The target is a lipid/polyisoprenoid-binding YceI-like domain-containing protein from Bacteroidota.

Target sequence: MNNEKIFKSMKKKFYILIIFAFTSNVAISQMYKANSGMVRFFSEATIENIEATSKRVSSILNTKTKQIVFQIPITGFDFDKDLMKEHFNENYLESEKYPKGTFSGKIIEDIDYTEDGKYTATAKGTLKIHGIEKERTIKGTITIKDGVISLLGKFYVVLQDHKVKIPKILFSNIAEKVEVTIKVTYKPYVKK

Starting nanobody, numbered sequentially along the chain: QVQLQESGGGLVMTGGSLRLSCAVSGRTSSIFAMAWFRQAPGKEREFVSGMILAYGFPYSADSVKDRFTISRDKTKNTVYLQMNSLKPEDTAVYYCAADTKYSLYDIDEEQRFAYWGQGTQVTVSS

Computed backbone of the complex, before any changes:
């Protein structure tokens, strides 16, 4: 009479043992890379707003060291006007000389990347634009949902800090700040 | 051109430690990343640990991430691999490699690395 219950109990113990062993073999990755990304900059100007977006975002994250790195090709920015794209690359950012904007820094907070949630992420590091390095503290948000790590950052860049000059007659207050929005979804840096 | 020379290999008991060194000479300003690879007899060469020098960004294979630590002495153009809690499975020839590509893709792939040292033997006995 108890044979069916004993058999089911043995199956449950065996299944639990298999699940436990399987989960024990799934090590949490320390390394993550961008699966998709978007960077947008926006400058509220007097005559015409300056806006561009790129989906060409490279990023890696080490959750043990809390280090994060971005590389963003300047030529990857799309503008509504082709002439603006040409001036941006040739005259303002000089993308042949300085092909990538980069950030390298550390996230200050201790984030448990195995626990779903929305976390403040403050990155301290070096922002390099137009060949000019500046130390920055950039606040953003890391969202973890079902093991997917997403990052949202929004910050300002003062163009003069990076020796970027846009003719004032075209864009009033070109010495003002540009708002940068960056979004990234990460995947584990999988090894074979 | 870049030249790499490993040192610090040898025989060690299970549970012991070794520190490997890789001295770099030549056009060191062109190096983006440095890494350690290893090859056990009859096996393919595999990635162990690396560092993106420009960013001081370390990265390691999952199999060694808790036991091996890569570090750099900026003043000596030298990278180190500290190997702790060594196991017989760590027995291999360890190679230092250097990468000159300015990219975050495939930073643990053997084919990315243009310059290689001659290797140093690490033997972990029971």
């Amino acid at each position: 009479m108890n044979n069916e219950k004993i058999f089911k109990s043995m199956k449950k113990k065996f299944y639990i043992l298999i699940i436990f062993a399987f989960t024990s073999n799934v090590a949490i990755s320390q390394m993550y890379k961008a699966n998709s990304g978007m960077v947008r900059f926006f400058s509220e100007a007097t005559i015409e707003n300056i806006e561009a977006t790129s989906k060409r975002v490279s990023s890696i994250l080490n959750t043990k060291t809390k280090q994060i790195v971005f590389q963003i090709p300047i030529t990857g920015f799309d503008f509504d006007k082709d002439l603006m794209k040409e001036h941006f690359n040739e005259n303002y950012l000089e993308s042949e000389k300085y092909p990538k904007g980069t950030f390298s820094g550390k996230i200050i907070e201790d984030i448990d990347y195995t626990e779903d949630g929305k976390y403040t992420a403050t990155a301290k590091g070096t922002l390099k634009i137009h060949g000019i390095e500046k130390e920055r503290t950039i606040k953003g948000t890391i969202t973890i949902k079902d093991g997917v790590i997403s990052l949202l950052g929004k910050f300002y860049v003062v163009l003069q800090d990076h020796k970027v000059k846009i003719p004032k007659i075209l864009f009033s207050n070109i010495a003002e700040k540009v708002e940068v929005t960056i979004k990234v979804t990460y995947k584990p840096y999988v090894k074979k | 051109q870049v030249q790499l020379q490993e040192s610090g290999g040898g025989l060690v008991m299970t549970g012991g430690s070794l520190r490997l060194s890789c001295a770099v000479s030549g056009r060191t300003s062109s190096i983006f990343a440095m890494a350690w690879f290893r090859q056990a007899p009859g096996k393919e060469r595999e990635f162990v640990s690396g560092m993106i020098l420009a960013y001081g960004f370390p990265y390691s294979a999952d199999s060694v991430k808790d036991r091996f630590t890569i570090s750099r002495d900026k003043t000596k153009n030298t990278v180190y691999l500290q190997m702790n809690s060594l196991k017989p499975e760590d027995t291999a020839v360890y190679y230092c490699a250097a990468d000159t590509k300015y990219s975050l893709y495939d930073i643990d792939e053997e084919q990315r690395f243009a310059y290689w040292g001659q290797g140093t033997q690490v033997t972990v006995s029971s």

All structures and outcomes here are computed predictions, not experimental measurements.

Round 1 makes the binder substitutions P58T in CDR2 and Y105L in CDR3. Relative to the starting design, the variant is predicted to bind better, and it becomes the reference. T58 gives up proline's packing on target T65, keeps the backbone hydrogen bond to target N62 and adds one to target Q67. Unlike proline, threonine has a backbone NH to donate, which may help. L105 loses tyrosine's hydrogen bond to target S58, while binder Y55 gains a backbone bond to target S104. Neither substitution can be credited alone.

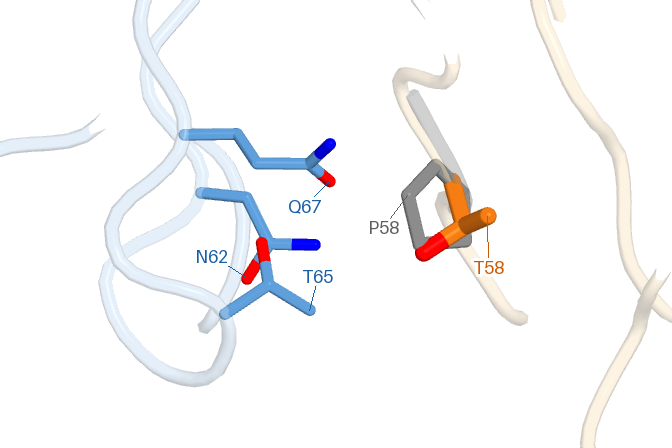
P58T near target N62, T65 and Q67, with the old side chain gray, the new one orange and target residues blue. Dashes in these pictures mark polar contacts in a single prediction; the text goes by what most predictions agree on, which may be fewer bonds.

Round 2 tries Y55F/T58S/D106N. Predicted affinity for this variant falls sharply. F55 still rests on target V69 and S104 but lacks the hydroxyl that bonds to target Q71. S58 preserves threonine's backbone bonds, whereas N106 loses one to target Y189. The lost hydrogen bonds are plausible causes.

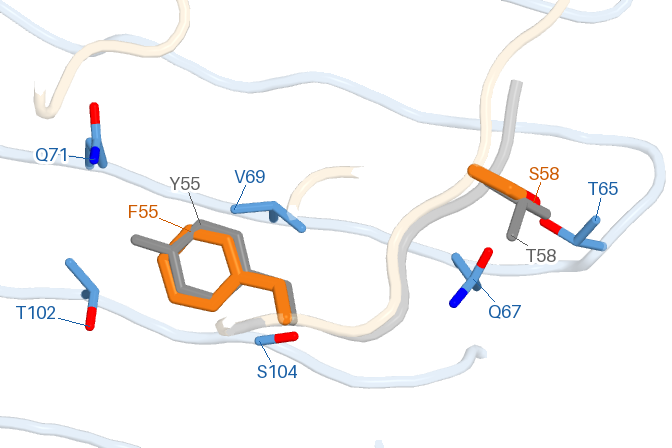
Y55F and T58S with target Q67, V69, Q71 and S104.

Y55D/G56E/D108R, in round 3, is worth a look because it greatly impairs predicted binding. The nanobody adopts a different pose. D55 trades tyrosine's contacts for a salt bridge with target K106, and E56 loses glycine's backbone bond to target Q67. In CDR3, R108 brings positive charge near target K191, which likely repels it.

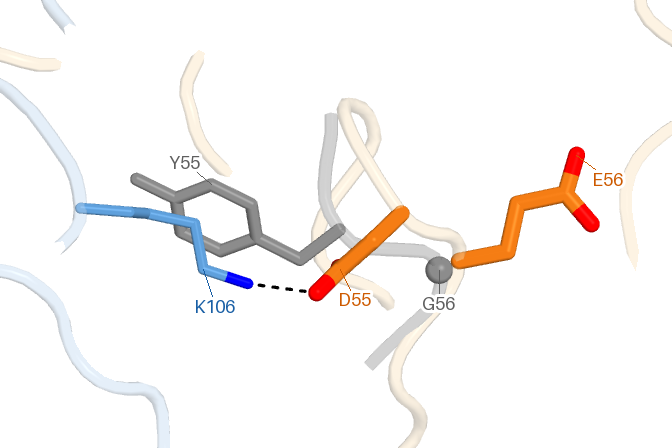
Y55D and G56E with target K106, the old binder laid onto the new pose.

Round 4 introduces Y102L/I107Y in CDR3. Per the model, this probably impairs recognition of the target severely. L102 keeps the backbone bond to target K100 but no longer packs against it. Y107 lies against target M31, giving up isoleucine's packing and backbone bond with target Y189. Binder D108 picks up a hydrogen bond to that tyrosine, apparently too little to compensate.

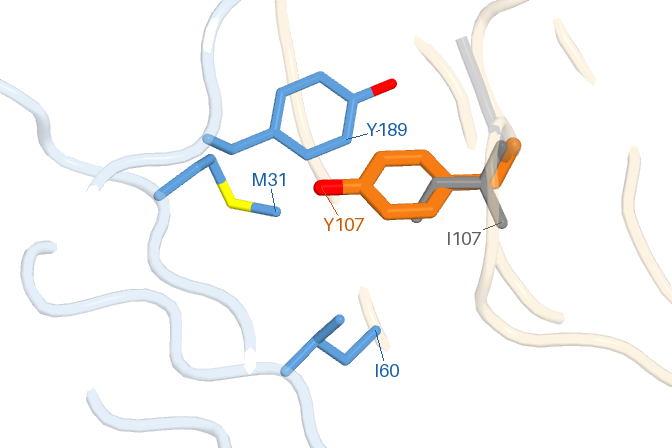
I107Y with target M31, I60 and Y189.

Round 5 tests Y55R/Y102I. Relative to the reference, it is predicted to bind far worse. The model finds no reliable placement, so there are no new contacts to read. Flexible, charged arginine is presumably a poor replacement for a ring resting on target V69, though I102 may contribute too.

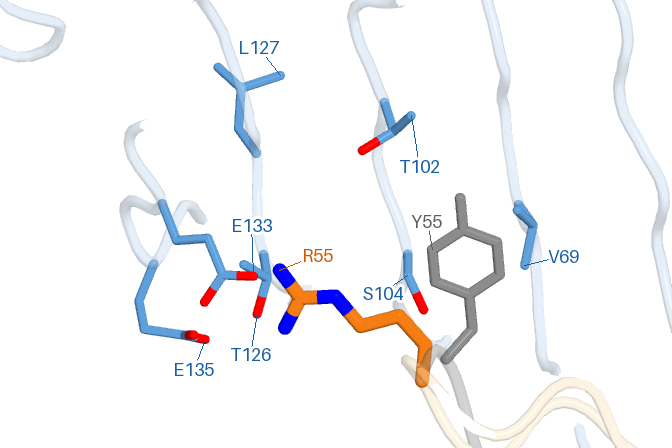
Y55R laid onto the earlier pose, near target V69, T102 and S104.

In round 6, predicted affinity for I52V/T58I/I107P drops steeply, and the pose is uncertain. Binder I52 only grazes target I60 in the reference, so the other positions have more to lose. I58 puts a hydrocarbon side chain beside polar target N62 and Q67, and proline constrains the backbone where binder I107 bonds to target Y189. Either could be disruptive.

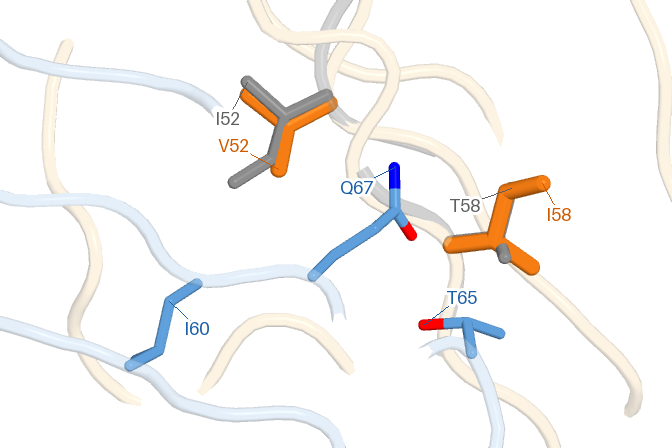
T58I and I52V with target I60, T65 and Q67.

Round 7's G56E/F57I/L105F deserves attention because it is predicted to weaken binding drastically. No dependable complex emerges. In the reference, binder F57 spreads across target M31, I60, L61, N62, Q67 and V69, a patch that the smaller, branched isoleucine probably cannot cover. The added charge at binder position 56 and bulk at 105 remain suspects as well.

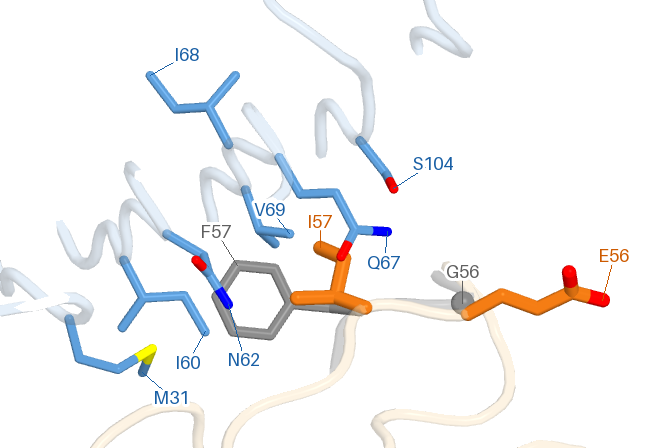
F57I and G56E laid onto the earlier pose, near target M31, I60, Q67 and V69.

Round 8 brings F57Y/Y59R in CDR2. According to the model, recognition of the target probably suffers badly, and the binding geometry is unresolved. Y57 adds a hydroxyl at a largely hydrophobic patch, while R59 replaces a ring lying on target M31 with a charged chain. Both changes could spoil nonpolar packing.

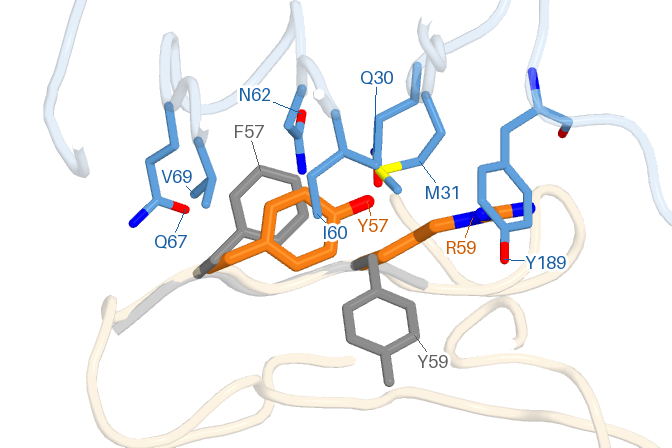
F57Y and Y59R laid onto the earlier pose, near target M31, I60, N62 and V69.

Round 9 combines F32M in CDR1 with Y55L/F57L. Compared with the reference, it is expected to bind much more weakly, with no trustworthy pose. Binder F32 only brushes target Q71, so the leucines are likelier culprits. They stay hydrophobic but lack the broad aromatic faces of the originals, and L55 has no hydroxyl for target Q71.

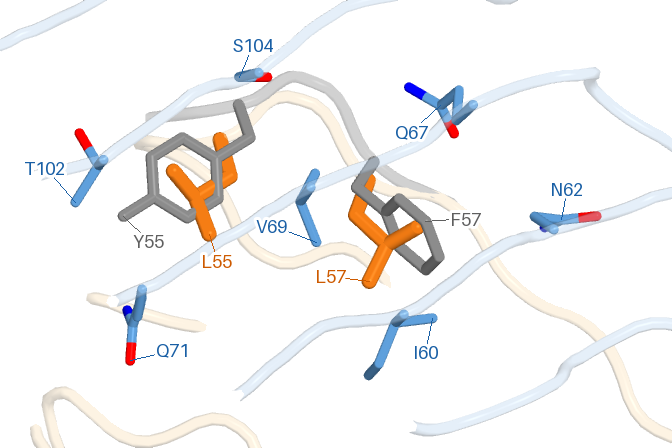
F57L and Y55L with target I60, Q67, V69, Q71 and S104.

Round 10 makes Y59N/L104F. Predicted affinity goes far down, and the model cannot settle on an arrangement. In the reference, binder L104 nestles among target S58, S59, I60, V69 and Q71, where phenylalanine may be too bulky. Small, polar N59 would also offer target M31 less surface than tyrosine does.

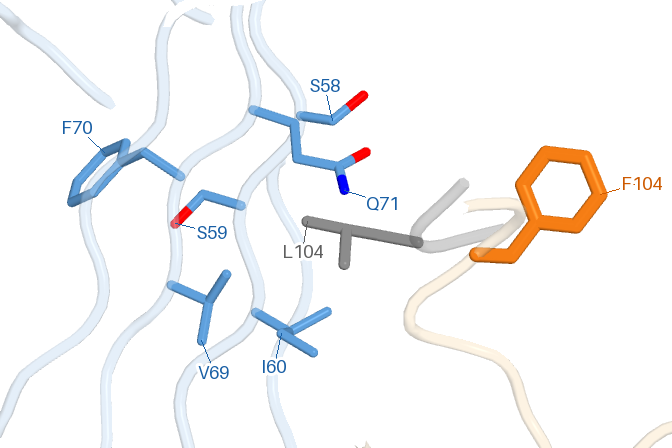
L104F laid onto the earlier pose, near target S58, S59, I60, V69 and Q71.

Y102D/S103D, in round 11, is worth a look because it improves predicted binding, and it becomes the reference. D102 retains the backbone bond to target K100 without tyrosine's packing, so that ring appears dispensable. D103, like the serine, makes only glancing contact with target Q71 and K100. These contacts do not explain the gain, though negative charge near a lysine plausibly helps.

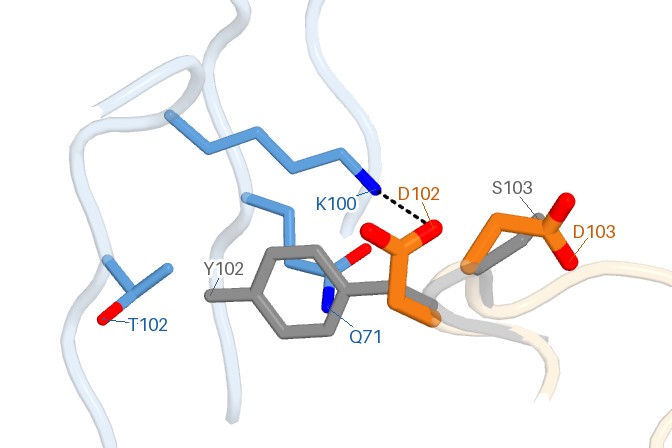
Y102D and S103D with target Q71, K100 and T102.

Round 12 tries A33E/G56S/T58K. Per the model, it probably harms recognition of the target considerably. E33 in CDR1 forms a new salt bridge with target K191, and S56 keeps the backbone bond to target Q67. However, K58 loses its own bond to that glutamine, and binder L104 loses contact with target S59. Weakening these established contacts may outweigh the new ion pair.

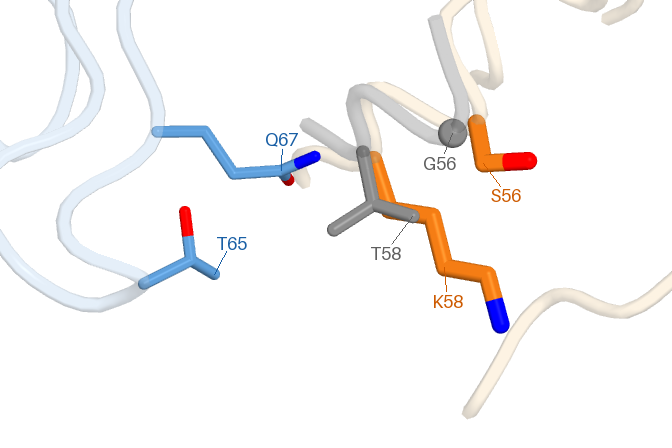
T58K and G56S with target T65 and Q67.

Round 13 introduces A33R/G56N/D106V. Relative to the reference, it is predicted to bind better, and it is carried forward. Neither R33 nor V106 touches the target steadily, and N56 keeps glycine's backbone bond to target Q67. The gains lie in the framework: binder E46 and F47 now pack on target V26 and I28, and binder D62 bonds backbone to backbone with target A27. Meanwhile, binder K65 loses contacts with target Q30 and K64. The benefit seems indirect and cannot be assigned to one substitution.

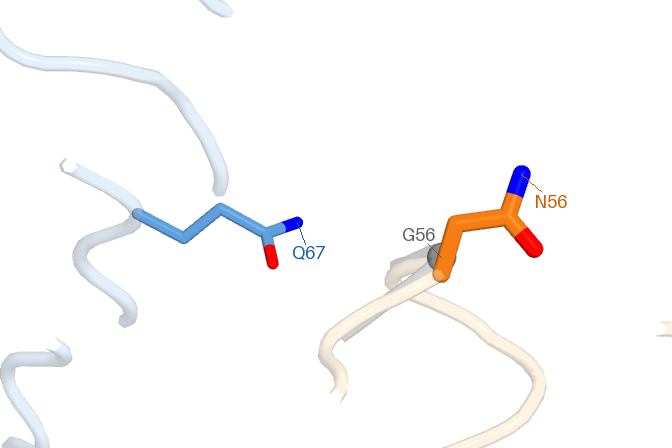
G56N beside target Q67.

In round 14, predicted affinity for F57L/I107Y declines sharply. L57 keeps target I60 and Q67 but no longer reaches M31, N62 or V69. Y107 only skims target M31 and Y189, both of which isoleucine packs against. The pose shifts and the framework contacts with target V26, A27 and I28 disappear, suggesting that the original side chains help hold the nanobody in register.

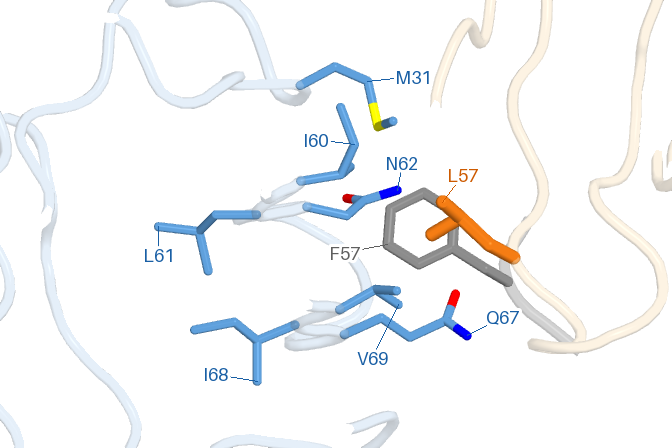
F57L with target M31, I60, N62, Q67 and V69.

Round 15's N56Y/Y59I/D108W merits a look because it impairs predicted binding. Y56 preserves the backbone bond to target Q67, and I59 packs on target I28 and M31. W108 stays against target Y189 but loses aspartate's contacts with target I28 and K191, while binder I107 loses its packing on target M31 and Y189. The large indole may unsettle this stretch of CDR3.

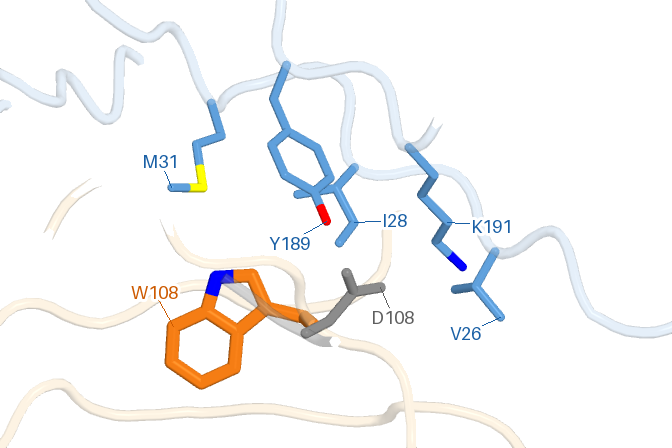
D108W with target I28, M31, Y189 and K191.

The best design overall is that of round 13, carrying A33R/G56N/P58T/Y102D/S103D/Y105L/D106V. It is predicted to bind far better than the start, with a confidently modelled interface.

Final sequence: QVQLQESGGGLVMTGGSLRLSCAVSGRTSSIFRMAWFRQAPGKEREFVSGMILAYNFTYSADSVKDRFTISRDKTKNTVYLQMNSLKPEDTAVYYCAADTKDDLLVIDEEQRFAYWGQGTQVTVSS

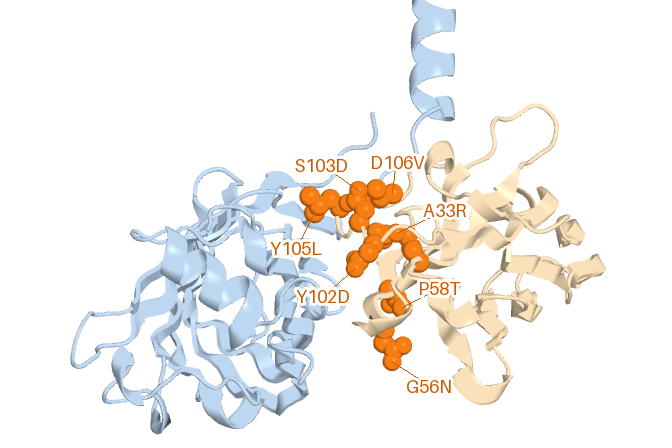
The whole final complex, with the target pale blue, the binder pale orange and side chains that differ from the start as orange spheres.

The predictions favor a binder that covers the hydrophobic strand residues M31, I60 and V69 of the target while hydrogen bonding around them. In CDR2, that means F57 across the patch, Y55 on target V69 with its hydroxyl reaching target Q71, and Y59 on target M31. Binder N56 and T58 supply backbone bonds to target Q67, with T58 also bonding to target N62.

In CDR3, the model favors aliphatic side chains at L104, L105 and I107, which in the final complex pack around target I60, N35 and Y189 respectively. Aspartates suit the nearby lysines: binder D102 forms a salt bridge with target K100 in that complex, and binder D108 lies by target K191 and bonds to target Y189. Framework E46, F47 and D62 add a hold on the target loop from V26 to S29.

The predictions argue against replacing binder Y55 or F57, putting aromatic bulk at binder positions 104, 107 or 108, or placing positive charge beside target K191. They also suggest that a new salt bridge is a poor trade for established contacts. Because every substitution comes in combination, these preferences are inferences, best supported at binder positions 55, 57 and 107, where different replacements repeatedly accompany large predicted losses.